# Shaping a minibinder against a pilin assembly protein

The target is a pilin assembly protein from Pseudomonadota, or possibly one domain of it. The site spans two helices and the strands and loops between them, mixing acidic side chains with nonpolar patches.

Target sequence: MKIRDLTREWERHAKGRVTRNTYAVHLPLEDAARLAALEEMYPKRRAEDLITDLLSAALEELEASLPYRQGSEVIAEDEQGDPMYEDAGPTPRYLELSRQHLQAMLDQEDGTAGQ

The binder has 94 residues and faces this site with three helices.

Starting design: SSEREREVRRMLKLIKELFKRILAKLESIGASEADVDQAKHVKNVLVRSAIEGEPLDELQVGRIERFMRRLAELSPEVEEDIEELKRIVEELSQ

Predicted complex (target, then binder):
Amino acid sequence: MKIRDLTREWERHAKGRVTRNTYAVHLPLEDAARLAALEEMYPKRRAEDLITDLLSAALEELEASLPYRQGSEVIAEDEQGDPMYEDAGPTPRYLELSRQHLQAMLDQEDGTAGQ
Amino acid sequence: SSEREREVRRMLKLIKELFKRILAKLESIGASEADVDQAKHVKNVLVRSAIEGEPLDELQVGRIERFMRRLAELSPEVEEDIEELKRIVEELSQ
Repeated sequence: MKIRDLTREWERHAKGRVTRNTYAVHLPLEDAARLAALEEMYPKRRAEDLITDLLSAALEELEASLPYRQGSEVIAEDEQGDPMYEDAGPTPRYLELSRQHLQAMLDQEDGTAGQ
Repeated sequence: SSEREREVRRMLKLIKELFKRILAKLESIGASEADVDQAKHVKNVLVRSAIEGEPLDELQVGRIERFMRRLAELSPEVEEDIEELKRIVEELSQ
């Protein structure tokens, strides 16, 4: 979701999946002031909700900025015999680690329910 | 099996032809290096999923959906390409 779409979303009340664990952080003073202003502008949202939405948008932008680098391993050939190469950039490792951590978080929820 | 091999070959052809069109359109509009790199990554992810027979996971689907929204913002003329990409993602998400 783009940053400009977030303000429209904040006029709504719906919220997606979130972790039960919390992260304690000390924000730069300027950012804390910006959050306080947004909290007043969008009263249907709490500061915690604004933070989660902004972080999600920032992570999506970071993800989109990761470079593609053609690797040396051929993973397929097309019908003309031209090679298709592996992505040797950071994206495959980032996605694999993200998938692993997401699965571990989901398993933790199921494991506590499976007793 | 020869049926699976034929399906993989069909899928690789669809992915190649689709991304040839997408990359040509991104080039024609002067899209950023980041937009071009994201297209190449999406193509690579789809190719790997097709060859390995491993379904696309939730994070991969989300990234591809964000790429589709970005394409729609960049050009209204890619709507058919986006619809084809959706069909490919649906097939690879089984």

All structures and outcomes here are computed predictions, and none has been measured in an experiment. Each round mutates the best design so far and is compared with it, and only improvements are carried forward.

## Where helices 2 and 3 meet the target

Round 1. What does Q38M do on binder helix 2?

Prediction: The design is expected to bind more weakly. Gln38 rests against the target's Ala64, while with methionine the model cannot place the binder reliably. The polar amide may matter, but there are no new contacts to judge by.

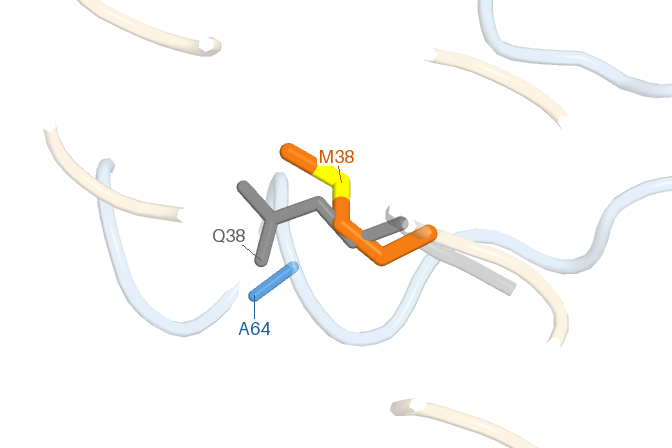
Q38M beside target Ala64, with the old side chain in gray, the new one in orange and the target in blue. The close-ups each come from a single predicted structure, whose polar contacts are dashed; the text follows the consensus of the predictions, so the two can differ.

Round 2. How does L59N fare on binder helix 3?

Prediction: Binding is less likely, by the model. Leu59 lies against Ser98, Arg99 and Leu102 on a target helix, and the asparagine variant has no dependable placement. A polar amide probably makes a poor partner for this partly nonpolar patch.

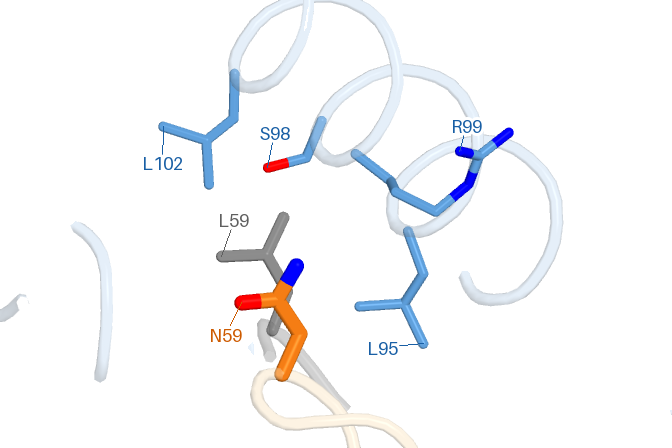
L59N with target Leu95, Ser98, Arg99 and Leu102.

Round 3. What follows from H41S on binder helix 2?

Prediction: The modelled interface improves greatly, and H41S is carried forward. His41 hydrogen bonds to target Asp87 and leans on Thr91, whereas serine only grazes those two and Tyr68. Binder Arg63 also loses its packing and salt bridge with target Glu63. Lost contacts do not explain a gain, but histidine may be too bulky here.

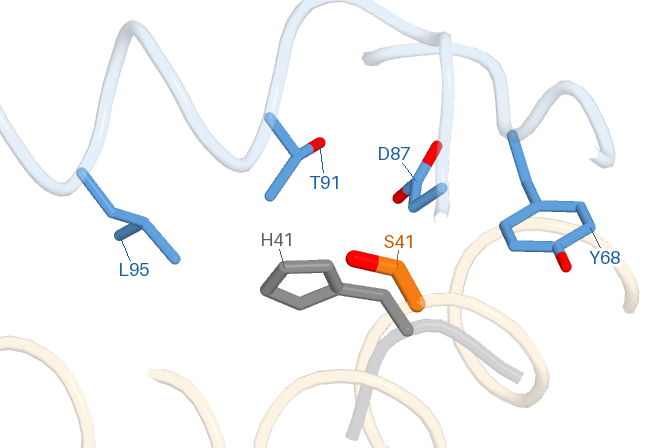
H41S with target Tyr68, Asp87, Thr91 and Leu95.

Round 4. What happens with E58W on binder helix 3?

Prediction: The mutation is predicted to be harmful. Glu58 forms a salt bridge with target Arg17 and touches Leu102. Tryptophan keeps the Leu102 contact and reaches target Ala14, but that apparently does not repay the lost charge pair.

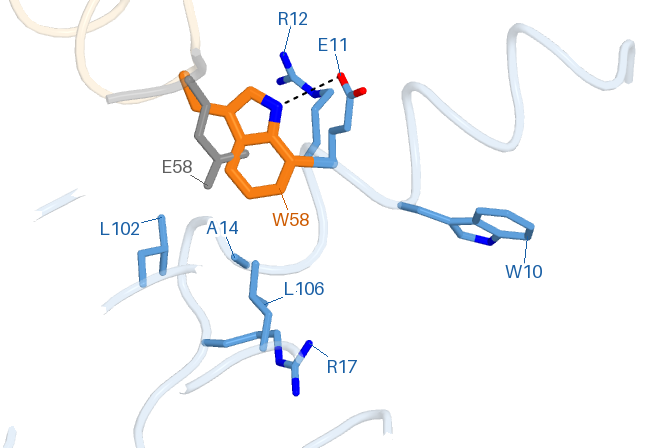
E58W among target residues including Ala14, Arg17 and Leu102.

## Along the target's strands

Round 5. Does R9L on binder helix 1 make a difference?

Prediction: The modelled interface is about as good as before, so Arg9 stays. The arginine has no stable partner, and leucine merely skims the target's Glu77, Asp78 and Glu79. Little seems to be lost or gained.

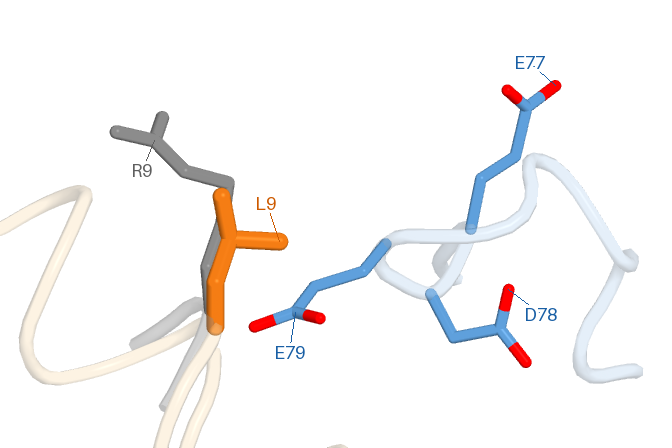
R9L with target Glu77, Asp78 and Glu79.

Round 6. What is the effect of V47E on binder helix 2?

Prediction: The modelled interface deteriorates. Val47 sits against target Ile75 and Met84, while glutamate keeps only Met84. Nearby contacts shift too, with binder Ile51 moving from Ile75 to Met84 and binder Lys16 leaving Met84. Placing a charge on this nonpolar patch is the likely cost.

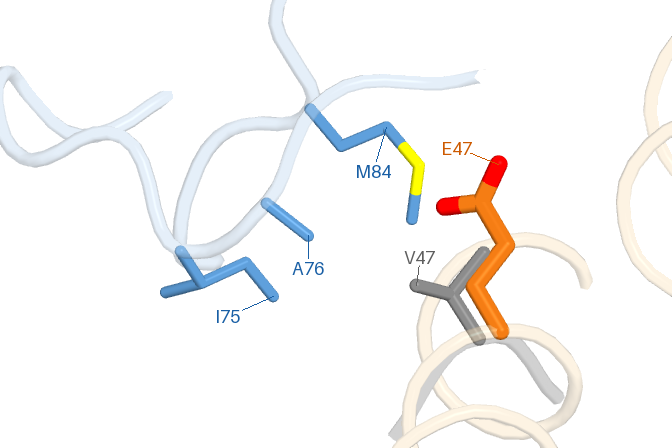
V47E with target Ile75, Ala76 and Met84.

## Around the start of helix 3

Round 7. How about D57N, in the binder loop before helix 3?

Prediction: The swap is predicted to be harmless, though it is not kept. Both aspartate and asparagine lie against target Arg99, and binder Arg63 picks up a contact with target Leu95. The negative charge appears dispensable, even beside an arginine.

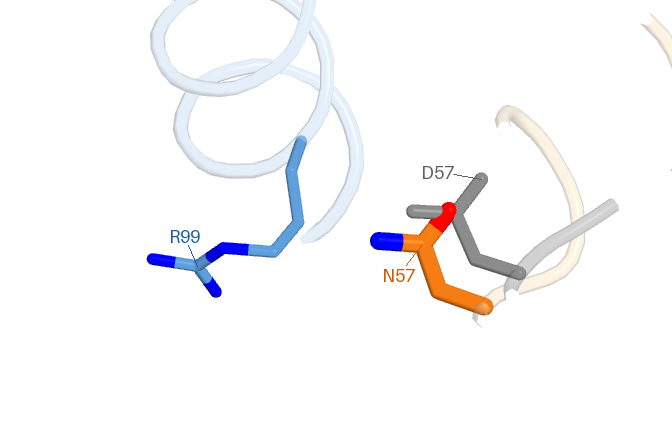
D57N beside target Arg99.

Round 8. What does the model make of L59Y?

Prediction: The design is predicted to bind much more weakly. In the best design so far, Leu59 touches target Ser98 and Leu102. Tyrosine adds target Arg99, but the neighbouring binder Glu58 loses its salt bridge to target Arg17. The large ring may push this end of the helix out of position.

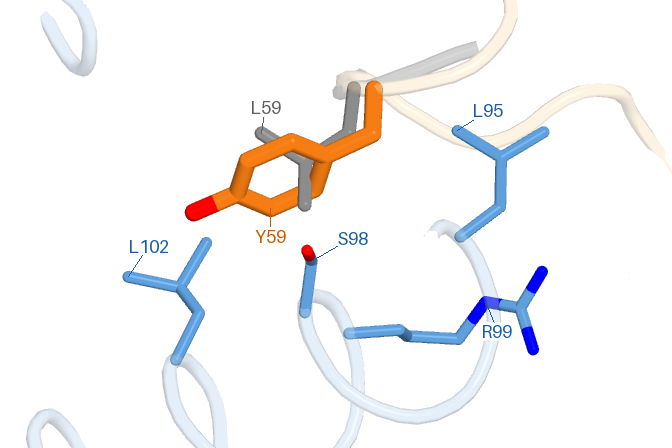
L59Y with target Leu95, Ser98, Arg99 and Leu102.

## The target's loops and strands

Round 9. Where does K40L, on binder helix 2, leave the design?

Prediction: Binding is about equally likely, by the model, and Lys40 stays. Leucine rests on target Tyr68 as lysine does, and binder Arg63 gains a contact with target Leu95. Lysine probably serves here through its hydrocarbon stem more than its charge.

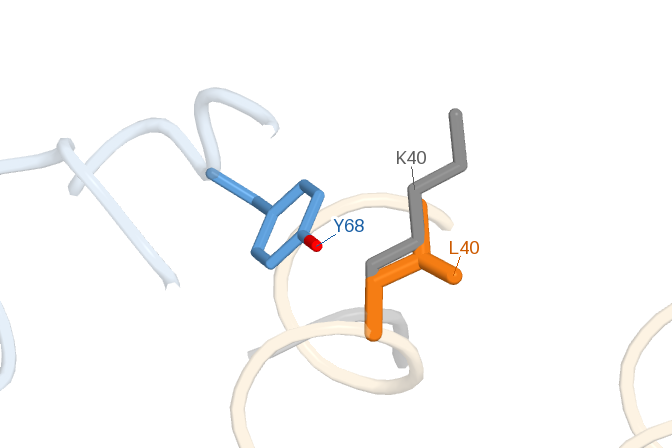
K40L beside target Tyr68.

Round 10. And K40I at the same position?

Prediction: Binding is far less likely, by the model. Lys40 has its place against target Tyr68, but the isoleucine variant yields no trustworthy complex. Since leucine is tolerated, shape is the likelier cause than charge: isoleucine branches right beside the backbone, which may fit this spot poorly.

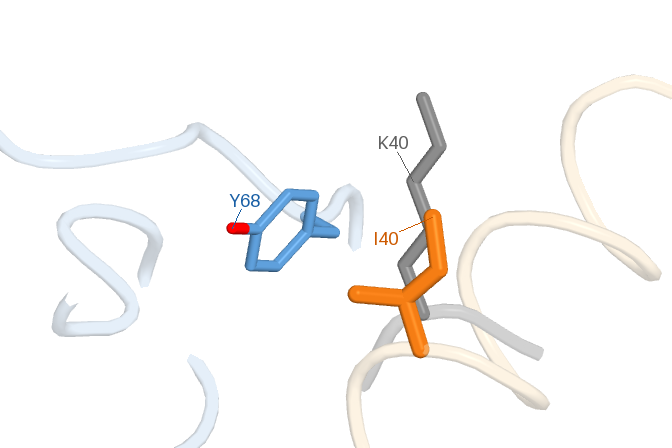
K40I beside target Tyr68.

Round 11. What comes of K13S on binder helix 1?

Prediction: Expected binding is essentially unchanged, and the mutation is not kept. Lys13 lies along target Glu79, while serine hydrogen bonds to that residue's backbone. Binder Lys16 loses a hydrogen bond to target Gln80, and binder Arg63 gains contacts with target Glu63 and Leu95. These changes may cancel out.

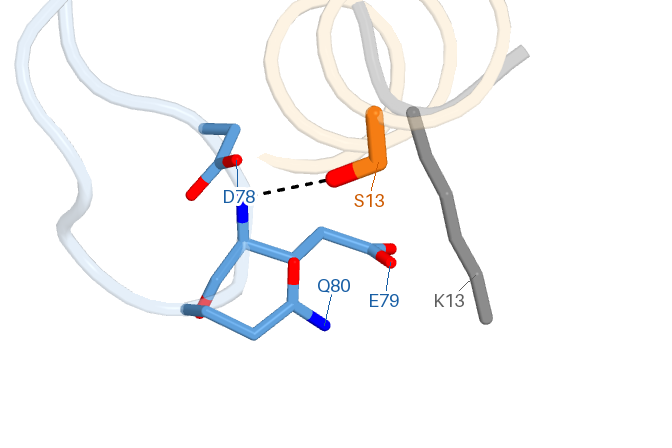
K13S with target Asp78, Glu79 and Gln80.

Round 12. How does V47I compare on binder helix 2?

Prediction: It is predicted to be harmless but no help, so Val47 remains. Isoleucine covers target Ile75 and Met84 just as valine does. Together with the glutamate result, this suggests that nonpolar character matters more than a small difference in size.

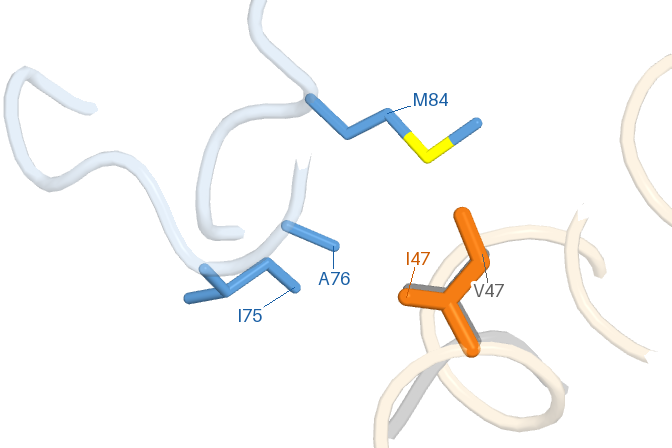
V47I with target Ile75, Ala76 and Met84.

## Helix 2 and the target's backbone

Round 13. What happens when D37V and N44R on binder helix 2 join R66Q on helix 3?

Prediction: The design is predicted to bind far more weakly. Beforehand, binder Asp37 and Asn44 hydrogen bond to the backbones of target Tyr68 and Tyr85, respectively, and binder Arg66 forms salt bridges with target Glu60 and Glu63. Afterwards, the binder's placement is uncertain. Losing those polar links could explain this, but no single mutation can be blamed.

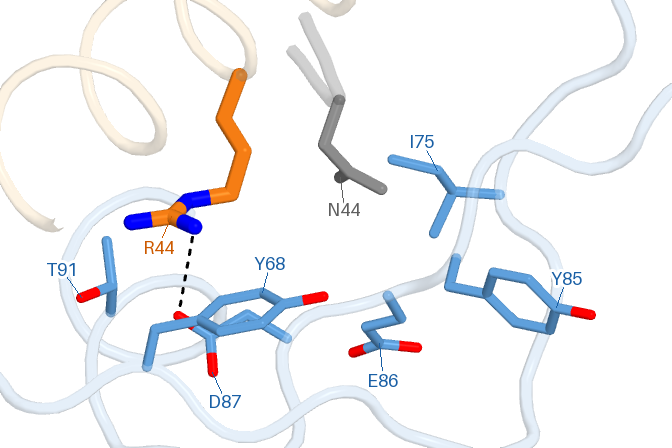
N44R with target residues including Tyr85, Glu86 and Asp87.

Round 14. What does D37A do alone?

Prediction: The modelled interface deteriorates. Asp37 nestles against target Pro67 and Tyr68 while making its backbone hydrogen bond, and alanine only brushes target Leu66 and Tyr68. A methyl group cannot supply that bond, and new contacts from binder Arg63 to target Glu63 and Leu95 apparently do not compensate.

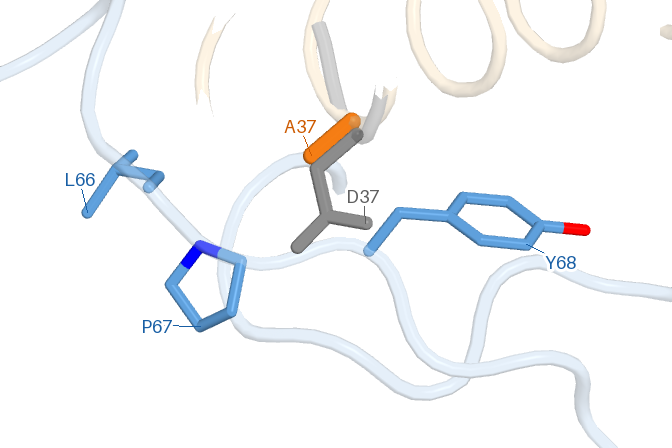
D37A with target Leu66, Pro67 and Tyr68.

Round 15. How does the binder respond to S41L, one helical turn along?

Prediction: The mutation is predicted to be very harmful. Serine sits lightly near target Tyr68, Asp87 and Thr91, whereas leucine presses on Tyr68 and Thr91. Binder Gln38 and Arg63 gain polar links to the target, but binder Asp37 loses touch with target Pro67. With both histidine and leucine trailing serine, space here looks limited.

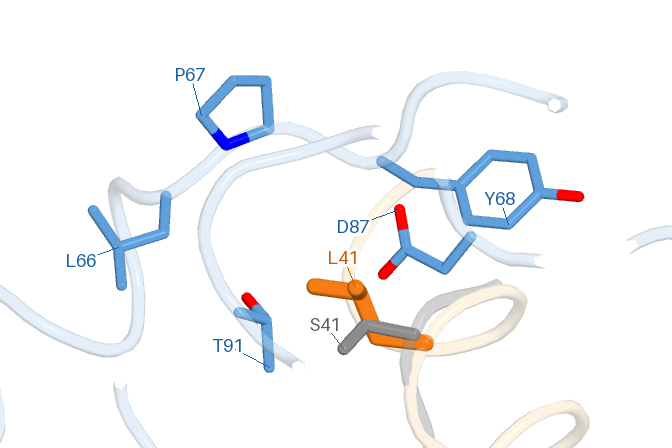
S41L with target Leu66, Pro67, Tyr68, Asp87 and Thr91.

Round 16. What about D37I?

Prediction: The design is much less likely to bind, by the model, which finds no convincing arrangement for the pair. Isoleucine cannot reproduce the hydrogen bond from the Asp37 side chain to the backbone of target Tyr68. Its branched bulk may also crowd that loop, which would explain why it fares worse than alanine.

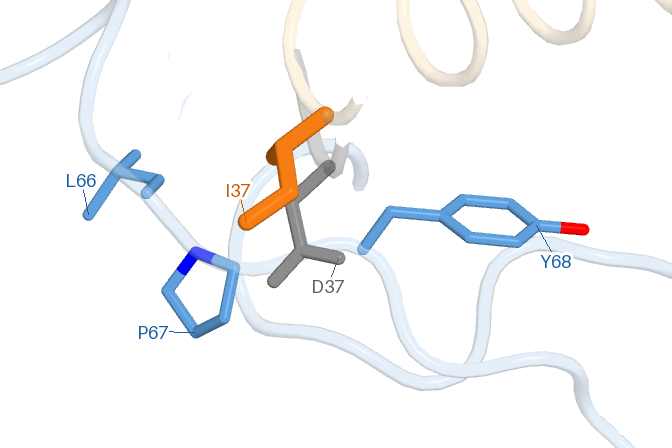
D37I with target Leu66, Pro67 and Tyr68.

## Helix 3 and the wider interface

Round 17. What changes with L59V on binder helix 3?

Prediction: The design is predicted to bind more tightly, and L59V is carried forward alongside H41S. Leucine touches target Ser98 and Leu102, and valine adds Leu95 and Arg99. Binder Ser41 now hydrogen bonds to target Asp87 and meets Thr91, although binder Arg66 loses its salt bridge to target Glu60. Given the asparagine and tyrosine results, a compact nonpolar side chain seems to seat the helices best.

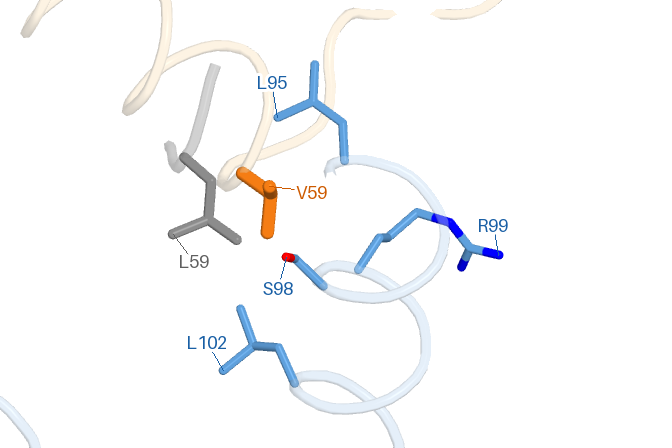
L59V with target Leu95, Ser98, Arg99 and Leu102.

Round 18. What is the joint effect of N44Y on binder helix 2 with E58V and R69H on helix 3?

Prediction: Modelled binding stays about level, and the set is not kept. Tyr44 gives up the hydrogen bond to the backbone of target Tyr85 but spreads over Ile75, Glu86, Asp87 and Pro92. Val58 and His69 lose the salt bridges to target Arg17 and Glu60, respectively. Broader packing may offset the lost polar links, though the effects cannot be separated.

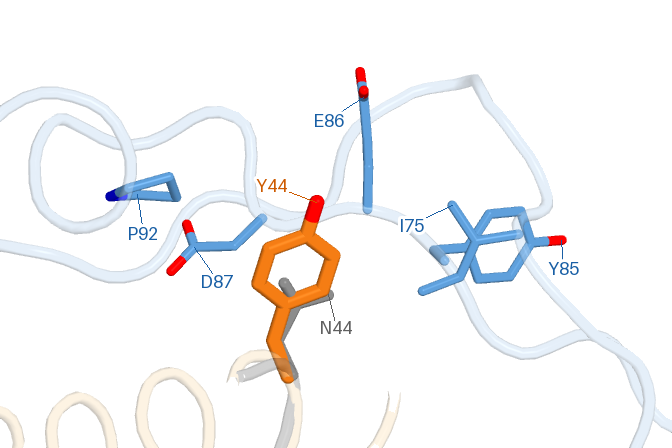
N44Y with target Ile75, Tyr85, Glu86, Asp87 and Pro92.

Round 19. What do R9L, I51A and R63Y, one on each binder helix, do together?

Prediction: The combination is predicted to be helpful, and all three are kept. Leu9 meets target Asp78, where arginine had no lasting contact, and Ala51 only skims target Ile75, which isoleucine lay against. Tyr63 loses arginine's salt bridge to target Glu63, but still touches that residue and Leu95 and adds Thr91. Binder Arg70 gains a salt bridge to target Glu61 and a contact with Ala64. R9L alone is neutral in an earlier design, so the credit stays with the group.

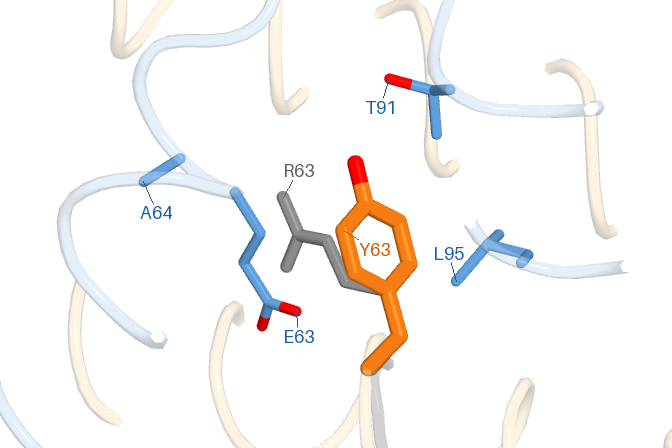
R63Y with target Glu63, Ala64, Thr91 and Leu95.

## The interface as a whole

The best design overall carries R9L, H41S, I51A, L59V and R63Y. It is predicted to bind much more tightly than the starting design, and the model is confident in its interface.

Final design: SSEREREVLRMLKLIKELFKRILAKLESIGASEADVDQAKSVKNVLVRSAAEGEPLDEVQVGYIERFMRRLAELSPEVEEDIEELKRIVEELSQ

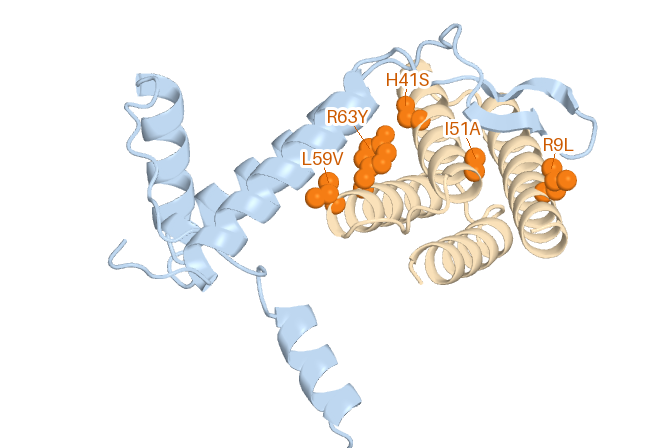
The whole complex, with the target in pale blue, the binder in pale orange and the side chains that differ from the start as orange spheres.

On binder helix 2, the predictions favor aspartate at position 37 to hydrogen bond with the backbone of target Tyr68, a small serine at 41, and nonpolar valine or isoleucine at 47 over target Ile75 and Met84. Glutamine is preferred to methionine at 38, while lysine and leucine both suit 40. Binder Asn44 supplies another backbone hydrogen bond, though its value is never tested alone.

On binder helix 3, they favor glutamate at 58 to pair with target Arg17, and compact valine at 59 against the target helix bearing Leu95 and Leu102. Tyrosine at 63 is supported only in combination with Leu9 and Ala51. Binder Arg66, Arg69 and Arg70 complement the target's acidic Glu63, Glu60 and Glu61. Binder positions 9, 13 and 57 look more forgiving.

The predictions argue against nonpolar replacements at binder position 37, isoleucine at 40, bulk at 41, a negative charge at 47, tryptophan at 58, and asparagine or tyrosine at 59. At both 41 and 59, the smallest side chain tried gives the best modelled interface.